The target was a SnoaL-like domain-containing protein from Chitinophagaceae, possibly just one domain of it: MPNKNQQIVQQMYHDFATGNIPAVLSAFDKNVVWNRAGAPFIPFSGTFTGIDQVMKMFSIQDENLKMKSFVPQTFCTNEDTVAVIGHDEADVKPTSKSYAADWVQVFTLKDEKIISVQVFMDTKKIADAFEK

The starting binder was a nanobody: QVQLAESGGGLVQPGGSLRLSCSASGGISLDGNMGWYRQAPGKQRELVASIRGFGDDKTNYADSVKGRFTISRDNVEKRVYLEMNNLKPEDTAVYYCNADVFLREYWGQGTQVTVSS

Modelled complex:
């Protein structure tokens, strides 16, 4: 049985992978909340509220990381929640160090828009890669 | 798919000026992080100027071009520019537009800038 919320998240990853900014923005609620631990050691971490702050978070992430591999692997879905398990490998531009980490991104949706994202990763591993 | 194209290169005398332009095809705006890189023969590609995306527009310049080059973005025309003034022979290189959007890099094919008397 197709789950509409899972399809929305899958399409968002595709649009993210192809650099389709308008399509990525259209998947998010205007008041979306994005949470990622690791501040201040990871410069794109914290709580970001609204489209403008989330897109600034992405610009800071892009400025600091060169992604080698970003792979959503497993989708776990209930009524309003899509949890995605994946893996990334990245180079940290300011330090030239690298990390590889599994992640979980938990999306909450309402009325077919993403209203929140909670990111779980090994923040020590990533923070260590930012240490000069 | 995002494809980047540079224009505005050419031959110019020392002290002259050029304006490079970068455009994208494939329906994608240039709202992300953008940069200009250059590569001279026998050298590694180096960052010349960058502009942070998504409304921030914070700029950064290589020391060798500070005060002479200006990067700018026009989101209406979907273009990124590099204004190059007081050009020197050491600025001779192929100049590449770069987009760094959602952890993916996109590159143009480059435009030649030659500064020679």
């Amino acid at each position: 049985m197709p789950n509409k919320n899972q399809q929305i998240v899958q399409q968002m990853y595709h649009d993210f992978a192809t650099g389709n900014i308008p399509a990525v923005l259209s998947a998010f609620d205007k008041n979306v909340v994005w949470n990622r631990a690791g501040a201040p050691f990871i410069p794109f971490s914290g709580t970001f509220t609204g489209i403008d702050q989330v897109m600034k978070m992405f610009s800071i992430q892009d400025e600091n990381l060169k992604m080698k591999s970003f792979v959503p692997q497993t989708f776990c879905t209930n009524e309003d929640t899509v949890a995605v398990i994946g893996h990334d490998e990245a180079d940290v531009k300011p330090t030239s160090k690298s990390y590889a980490a599994d992640w979980v991104q938990v999306f909450t949706l309402k009325d077919e828009k993403i209203i929140s994202v909670q990111v779980f990763m090994d923040t020590k591993k990533i923070a260590d890669a930012f240490e000069k | 798919q995002v494809q980047l194209a540079e224009s505005g290169g050419g031959l110019v005398q020392p002290g002259g000026s050029l304006r490079l332009s970068c455009s994208a095809s494939g329906g994608i705006s240039l709202d992300g992080n953008m940069g200009w890189y250059r590569q001279a023969p026998g050298k590694q590609r180096e960052l010349v100027a960058s502009i942070r995306g998504f409304g921030d527009d914070k700029t950064n310049y290589a020391d060798s071009v500070k005060g002479r080059f200006t990067i700018s973005r026009d989101n209406v025309e979907k273009r990124v520019y590099l204004e190059m003034n007081n050009l020197k022979p050491e600025d001779t290189a192929v100049y590449y537009c770069n987009a760094d959007v959602f952890l993916r890099e996109y590159w143009g094919q480059g435009t030649q800038v030659t500064v020679s008397s």

The site was largely helical, with an adjoining strand. On the target, Phe16, Ile21, Met55 and Phe58 offered a hydrophobic patch, while Ser59, Asp62 and Glu63 formed a polar, acidic stretch. The strand supplied Leu65, Lys66 and Met67, with Lys93 nearby. Residues are numbered sequentially along each chain, without an antibody numbering scheme. All structures and effects on binding described here were predicted by a model, and none was measured in a laboratory.

The nanobody began with all three CDR loops on this surface. Its Asn33 in CDR1 hydrogen-bonded to the backbone of target Ser59. In CDR2, Arg52 formed a salt bridge with target Glu63 and Phe54 lay against the hydrophobic patch. CDR3 contributed Asp100 through Arg104. Each mutant was compared with the parent sequence, meaning the best design up to that point. Mutations always refer to the binder.

The D31E/D100L mutant was about as likely to bind as the starting design, by the model. Binder Asp100 had formed a salt bridge with target Lys93 while sitting close to the like charge of Asp62. Leucine gave up both the attraction and the repulsion and simply rested against Asp62, so the two changes may have cancelled. Binder residue 31 only grazed target Ile21 in either form. Neither mutation was kept.

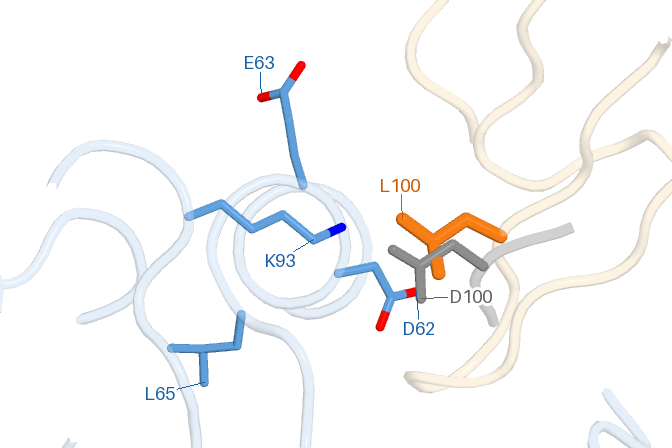
D100L near target Asp62, Glu63, Leu65 and Lys93, with the old side chain gray, the new one orange and the target's residues blue. Only one of the repeated predictions is pictured each time, with dashes for its possible hydrogen bonds; the discussion ignores those that don't recur across predictions.

R52N/L103Y made binding far less likely in the model, which could no longer place the nanobody with confidence. Binder Arg52 had paired with target Glu63, and Leu103 had nestled against Gln61, Leu65 and Met67. Asparagine is too short and lacks the charge to reproduce that salt bridge, while tyrosine needs more room than leucine. Either could have been responsible.

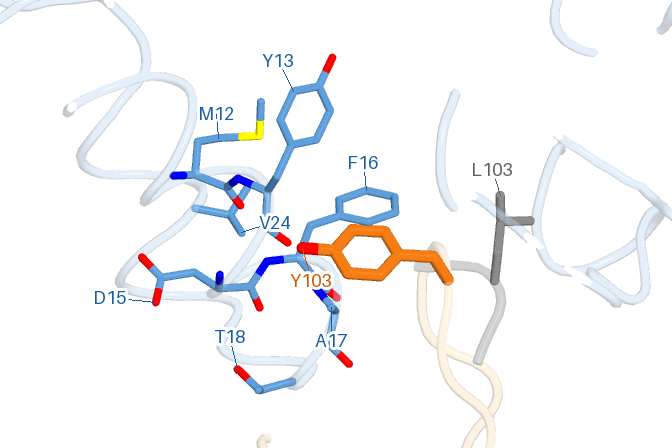
L103Y, overlaid on the parent pose, with target Tyr13, Phe16, Ala17 and Val24.

With F54Y/L103T, the predicted chance of binding fell sharply and no reliable pose emerged. Binder Phe54 had lain against target Ile21, Met55 and Ser59, where an added hydroxyl might be buried without a partner. Threonine at 103, shorter and more polar than leucine, would probably cover less of target Leu65 and Met67. The starting design remained the parent.

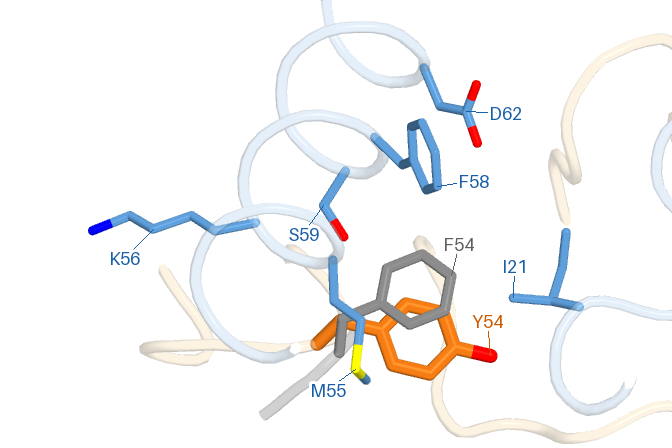
F54Y beside target Ile21, Met55, Phe58 and Ser59.

The S29V/D100Y mutant was more likely to bind, by the model. Binder Tyr100 lost the aspartate's salt bridge to target Lys93, but it packed against Asp62 and Lys66 and hydrogen-bonded to the backbone of Leu65 and Met67. Since leucine had also removed the charge without a net gain, these new bonds to the strand were a plausible source of the benefit. Binder Ser29 had hardly reached target Ile21, and Val29 made no lasting contact, although an indirect effect could not be excluded.

Other contacts adjusted too. Binder Asn33 gained a further hydrogen bond to target Ser59, and Ile28 moved onto target Ile21 as Phe54 left it. This mutant became the parent sequence, carrying both mutations forward.

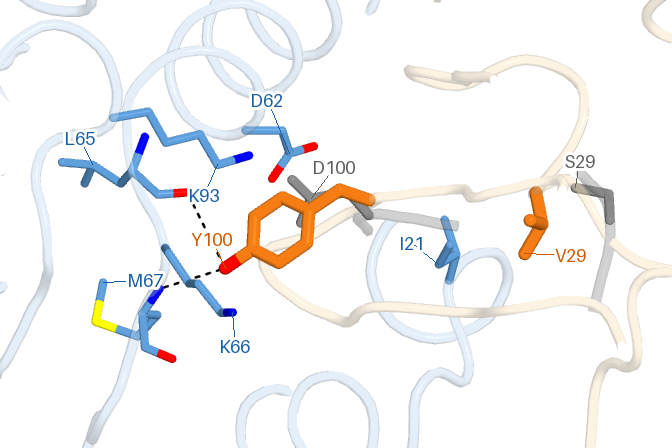
D100Y and S29V with target Ile21, Asp62, Leu65, Lys66, Met67 and Lys93.

For R52Y/G53D, the model judged binding much less likely and found no convincing placement. Tyrosine could not replace the ionic bond from binder Arg52 to target Glu63. Binder Gly53 had hydrogen-bonded through its backbone to target Ser59, a close approach that any side chain might hinder. An aspartate there would also add negative charge near an acidic surface.

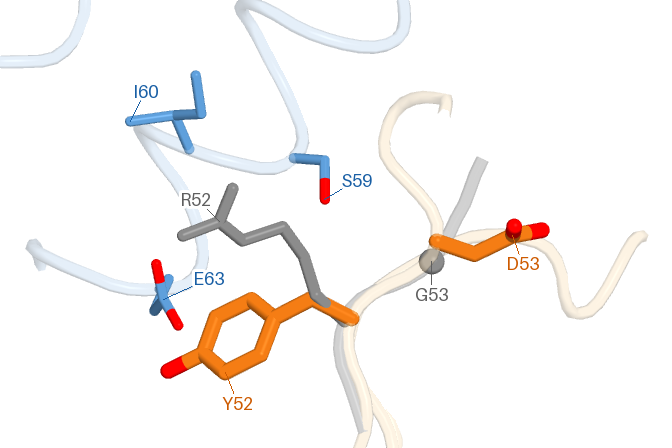
R52Y and G53D, superimposed on the parent pose, with target Ser59, Ile60 and Glu63.

I28L/V101I/L103E was predicted to be far less likely to bind than the parent, and its pose was uncertain. Binder Ile28 and Val101 had both touched target Ile21, and their replacements stayed hydrophobic. The harsher change was at 103, where a carboxylate replaced a leucine lying against target Phe16, Gln61 and Met67. Burying that charge near Asp62 would be costly, though the milder mutations may have contributed.

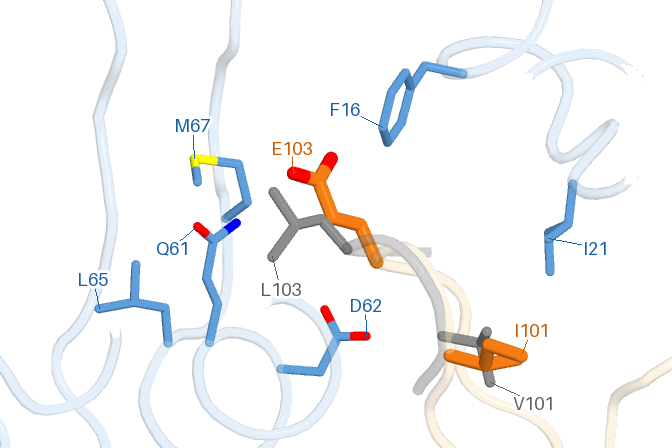
L103E and V101I with target Phe16, Ile21, Gln61, Asp62 and Met67.

The R52S/F102S/R104M mutant came out much less likely to bind, with no dependable modelled complex. Binder Phe102 had reached into the hydrophobic patch, meeting target Phe16, Ile21, Met55 and Phe58 among others, and serine could fill little of that space. The mutant also lacked the side chains behind the Arg52 salt bridge and the hydrogen bond from binder Arg104 to the backbone of target Ala17. These losses could not be weighed separately.

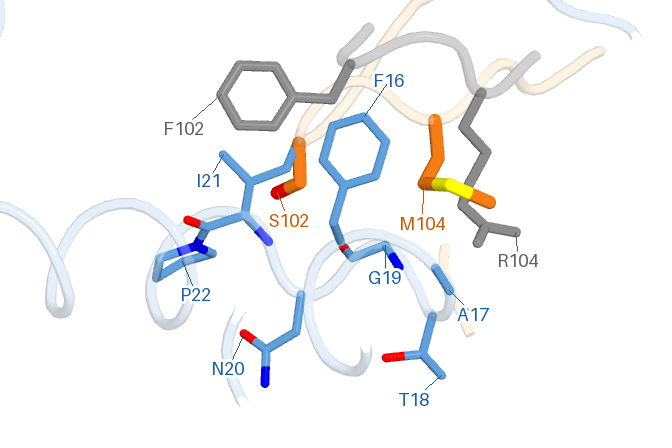
F102S and R104M, placed on the parent pose, near target Phe16, Ala17, Thr18 and Ile21.

F54D/L103K left the nanobody far less likely to bind, by the model, and without a settled position. Binder Phe54 had covered target Met55 and Ser59, and Leu103 had met Phe16 and Met67. Both mutations put charges where nonpolar side chains had packed. Even on a partly acidic site, a lysine may not recover the cost of leaving water.

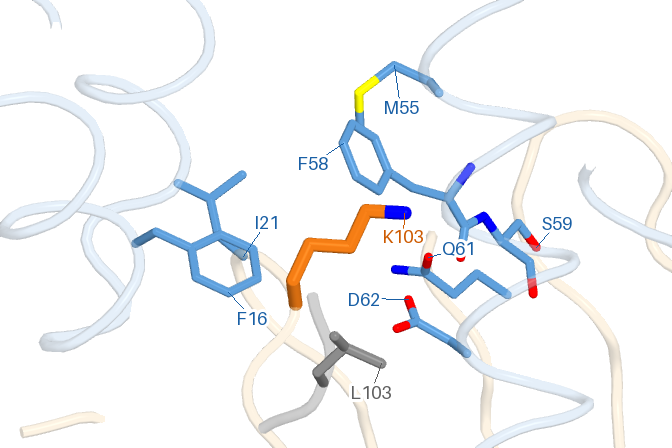
L103K, overlaid on the parent pose, with target Phe16, Phe58, Gln61 and Asp62.

Binding became much less likely in the prediction for R52L/Y100R/R104S, which gave no trustworthy pose. Leucine at binder position 52 could not form the salt bridge to target Glu63, and serine at 104 was probably too short to reach Ala17. Arginine at 100 displaced the tyrosine that had bonded to the target strand. It might have been attracted to Asp62, but it also faced possible repulsion from Lys66 and Lys93.

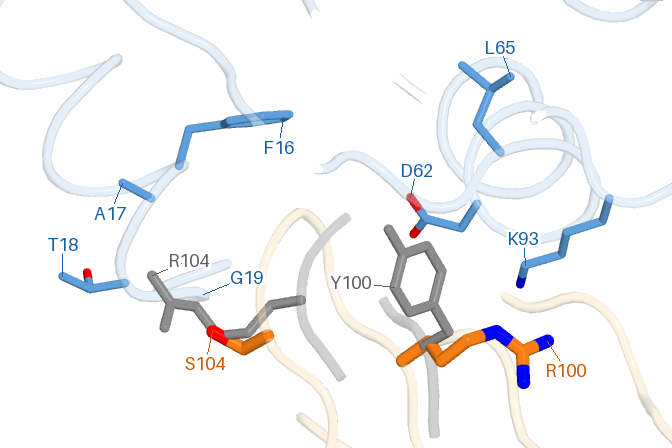
Y100R and R104S with target Ala17, Thr18, Asp62, Leu65 and Lys93.

The model rated R52P/R104G/E105D far less likely to bind and could not settle on an orientation. Binder Arg52 had engaged target Glu63, and Arg104 had met Ala17, Thr18 and Gly19. Besides removing those side chains, proline restricts a backbone and glycine loosens it, so the loops may have changed shape. Binder Glu105 had only brushed target Lys66, making its shortening a weaker suspect.

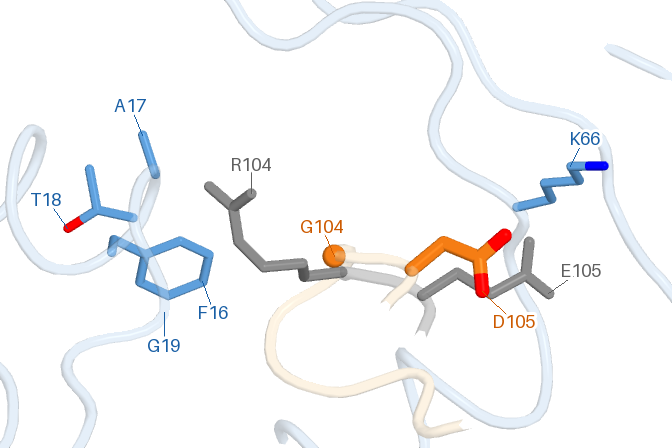
R104G and E105D near target Ala17, Thr18, Gly19 and Lys66.

N33A/E105G sharply lowered the predicted likelihood of binding, leaving no well-defined complex. Binder Asn33 had hydrogen-bonded to target Ser59, including its backbone, and alanine has neither the polar group nor the bulk to replace it. Binder Glu105 had little contact to lose, but glycine could have made CDR3 more flexible.

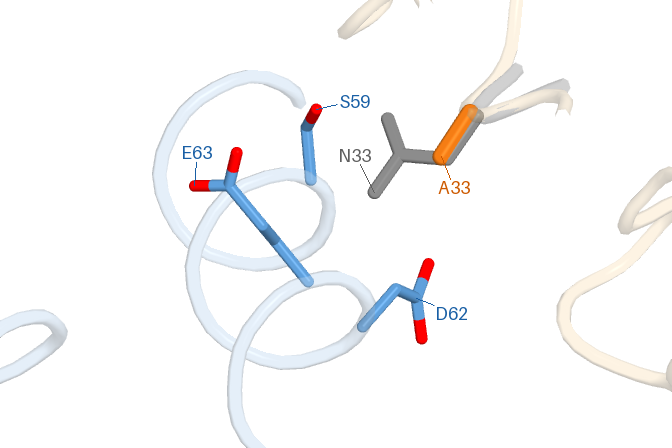
N33A, superimposed on the parent pose, with target Ser59, Asp62 and Glu63.

The R52S/Y100F mutant was far less likely to bind, by the model, although a pose was still obtained. Binder Ser52 scarcely reached target Glu63, so the salt bridge was gone. Binder Phe100 packed against target Asp62 and Lys93, but without tyrosine's hydroxyl it made no hydrogen bonds to the backbone of Leu65 and Met67. Binder Arg104 also slipped off target Thr18. Keeping an aromatic ring did not rescue the design, though the blame could not be divided between the mutations.

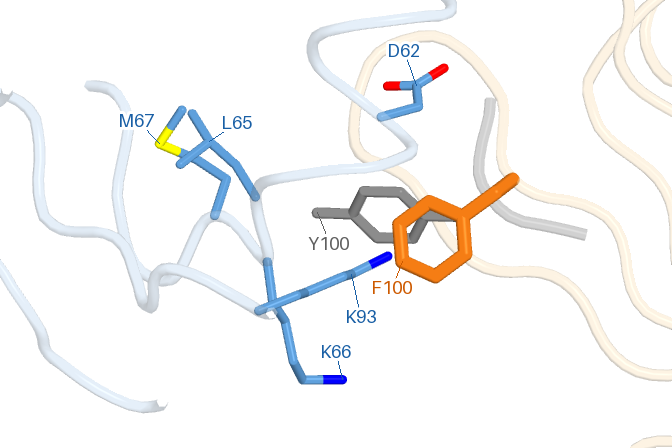
Y100F beside target Asp62, Leu65, Lys66, Met67 and Lys93.

With N33D/G53L/Y106I, binding was computed to be much less likely, and the placement was unreliable. Aspartate matches the size of binder Asn33, but its side chain cannot normally donate a hydrogen bond and would bring a negative charge toward target Asp62 and Glu63. Leucine at 53 could crowd the backbone's approach to target Ser59. Binder Tyr106 had merely skimmed target Gly19, so its contacts explained little.

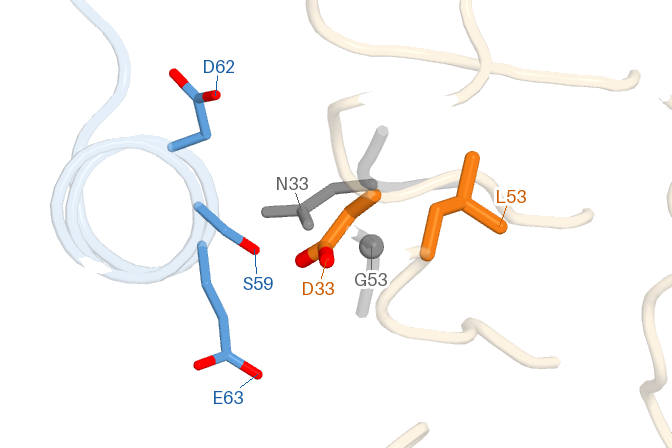
N33D and G53L, placed on the parent pose, with target Ser59, Asp62 and Glu63.

N33Y/Y100Q/R104M was more likely to bind than the parent, according to the model. The pose shifted, and binder Tyr33 lay against target Asp62 and Glu63 in place of the asparagine's bonds to Ser59. Binder Gln100 hydrogen-bonded to the backbone of target Asp62 and Leu65 and also to Lys93. Its neutral amide can both donate and accept hydrogen bonds, which seemed to suit this spot between opposite charges. Binder Met104 gave up the arginine's bond to target Ala17 but still rested on Thr18.

Meanwhile, binder Arg52 packed closer to target Glu63, and Leu103 exchanged Gln61 for Phe70. Binder Ile28 left target Ile21, and Phe102 left Leu25. No single mutation could take the credit, and all three passed into the new parent sequence.

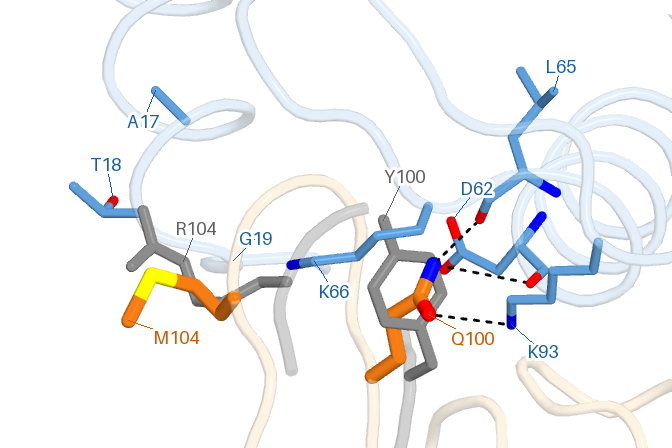
Y100Q and R104M with target Ala17, Thr18, Asp62, Leu65 and Lys93.

The R52K/D56G mutant proved far less likely to bind in the model, with no credible pose. Binder Arg52 had packed against target Ile60 and Glu63 while holding its salt bridge. Lysine keeps the charge but lacks the reach and flat, hydrogen-bonding head of arginine. Glycine also removed the side chain of binder Asp56, which had touched target Lys56 and hydrogen-bonded to Ser59, so lysine itself was not tested cleanly.

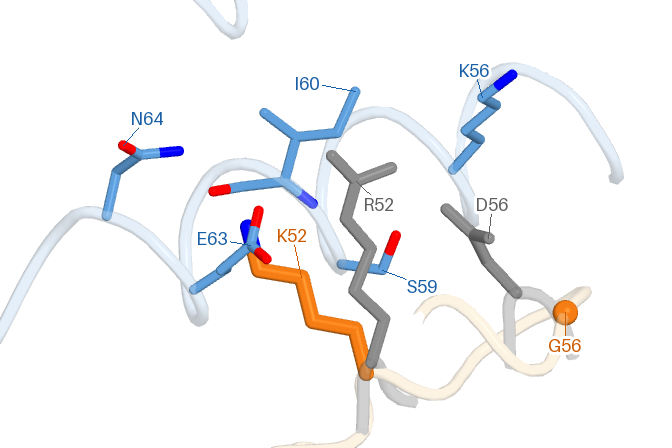
R52K and D56G, overlaid on the parent pose, with target Lys56, Ser59, Ile60 and Glu63.

Y33E/F54L/F102K greatly reduced the modelled chance of binding, and the nanobody's position became doubtful. Glutamate replaced binder Tyr33 directly beside target Asp62 and Glu63, inviting repulsion. Lysine put a charge where binder Phe102 had met target Phe16. Leucine at 54 stayed nonpolar but offered less surface to target Ile21 and Met55 than the ring had.

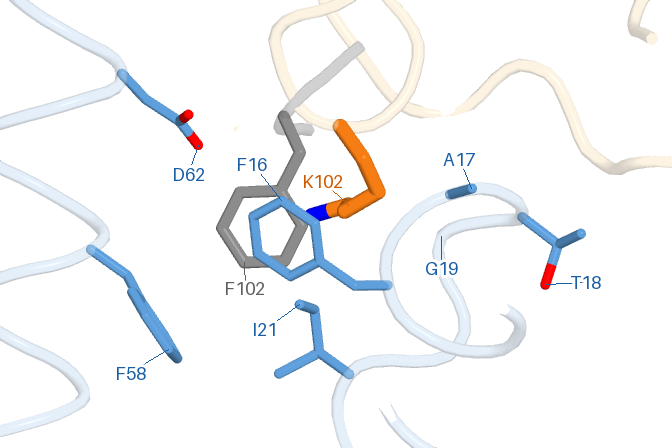
F102K near target Phe16, Ile21, Phe58 and Asp62.

For Y33G/F102M, the prediction was that binding was much less likely, and no firm pose appeared. Glycine left nothing to cover target Asp62 and Glu63 as binder Tyr33 had. Methionine preserved the hydrophobic character of binder Phe102, but a flexible chain may fit against target Phe16 less well than a rigid ring.

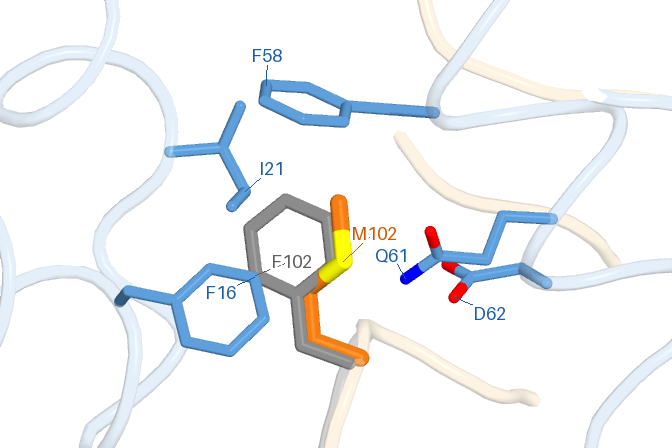
F102M with target Phe16, Ile21, Phe58, Gln61 and Asp62.

The R52E/V101I mutant was far less likely to bind, by the model, which gave it no secure placement. Reversing the charge at binder position 52 would turn the attraction to target Glu63 into repulsion. Binder Val101 had fitted against target Gly19 and Ile21, and isoleucine's extra carbon might have crowded them, although the charge reversal seemed the likelier cause.

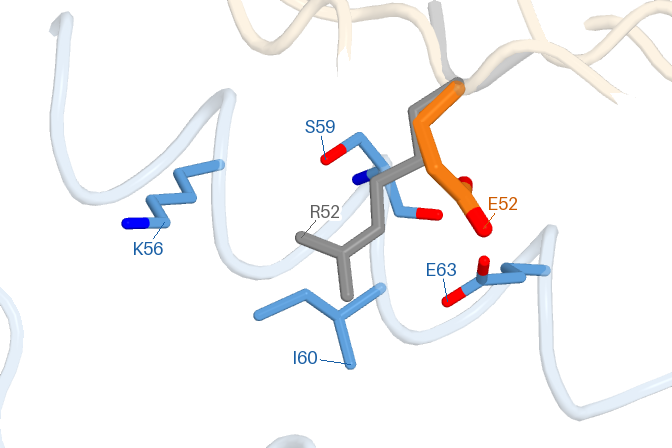
R52E, superimposed on the parent pose, with target Lys56, Ser59, Ile60 and Glu63.

The best design overall carried S29V/N33Y/D100Q/R104M. It was predicted to be far more likely to bind than the starting nanobody, with moderate confidence in its interface.

Its sequence was: QVQLAESGGGLVQPGGSLRLSCSASGGIVLDGYMGWYRQAPGKQRELVASIRGFGDDKTNYADSVKGRFTISRDNVEKRVYLEMNNLKPEDTAVYYCNAQVFLMEYWGQGTQVTVSS

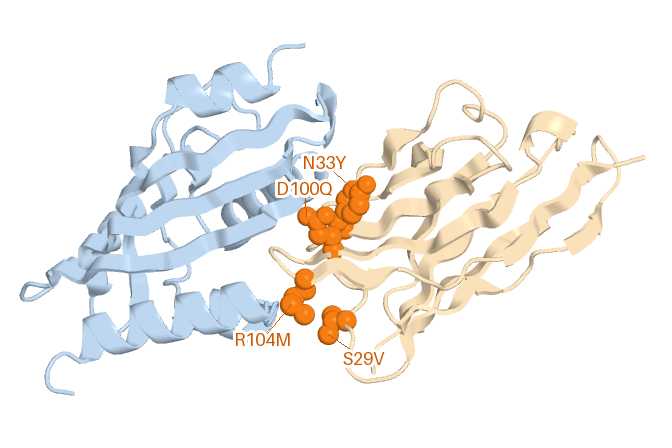
The whole final complex, with the target pale blue, the binder pale orange and the side chains that differ from the start as orange spheres.

The predictions favored a binder that met the hydrophobic patch with nonpolar side chains. In the best design, Phe54 lay against target Ile21 and Met55, Val101 against Gly19 and Ile21, Phe102 against Phe16, and Leu103 against Ala17, Met67 and Phe70. At the acidic stretch, they favored Arg52 paired with target Glu63, with Gly53 and Asp56 retained beside it. Every mutant that replaced Arg52 fared far worse, although each carried other mutations too.

At binder position 100, the preference appeared to be for a neutral side chain able to hydrogen-bond to the target backbone around Leu65, as tyrosine and glutamine did. Position 33 accommodated asparagine bonding to target Ser59 or, in the shifted pose, tyrosine covering Asp62 and Glu63. Position 104 could do without its charge, with methionine resting on target Thr18, while Glu105 formed a salt bridge with target Lys66 in the best design.

With the caution that no mutation was tested alone, the predictions argued against acidic residues facing target Asp62 and Glu63, very small residues at binder position 33, and charged or more polar replacements for Phe54, Phe102 and Leu103.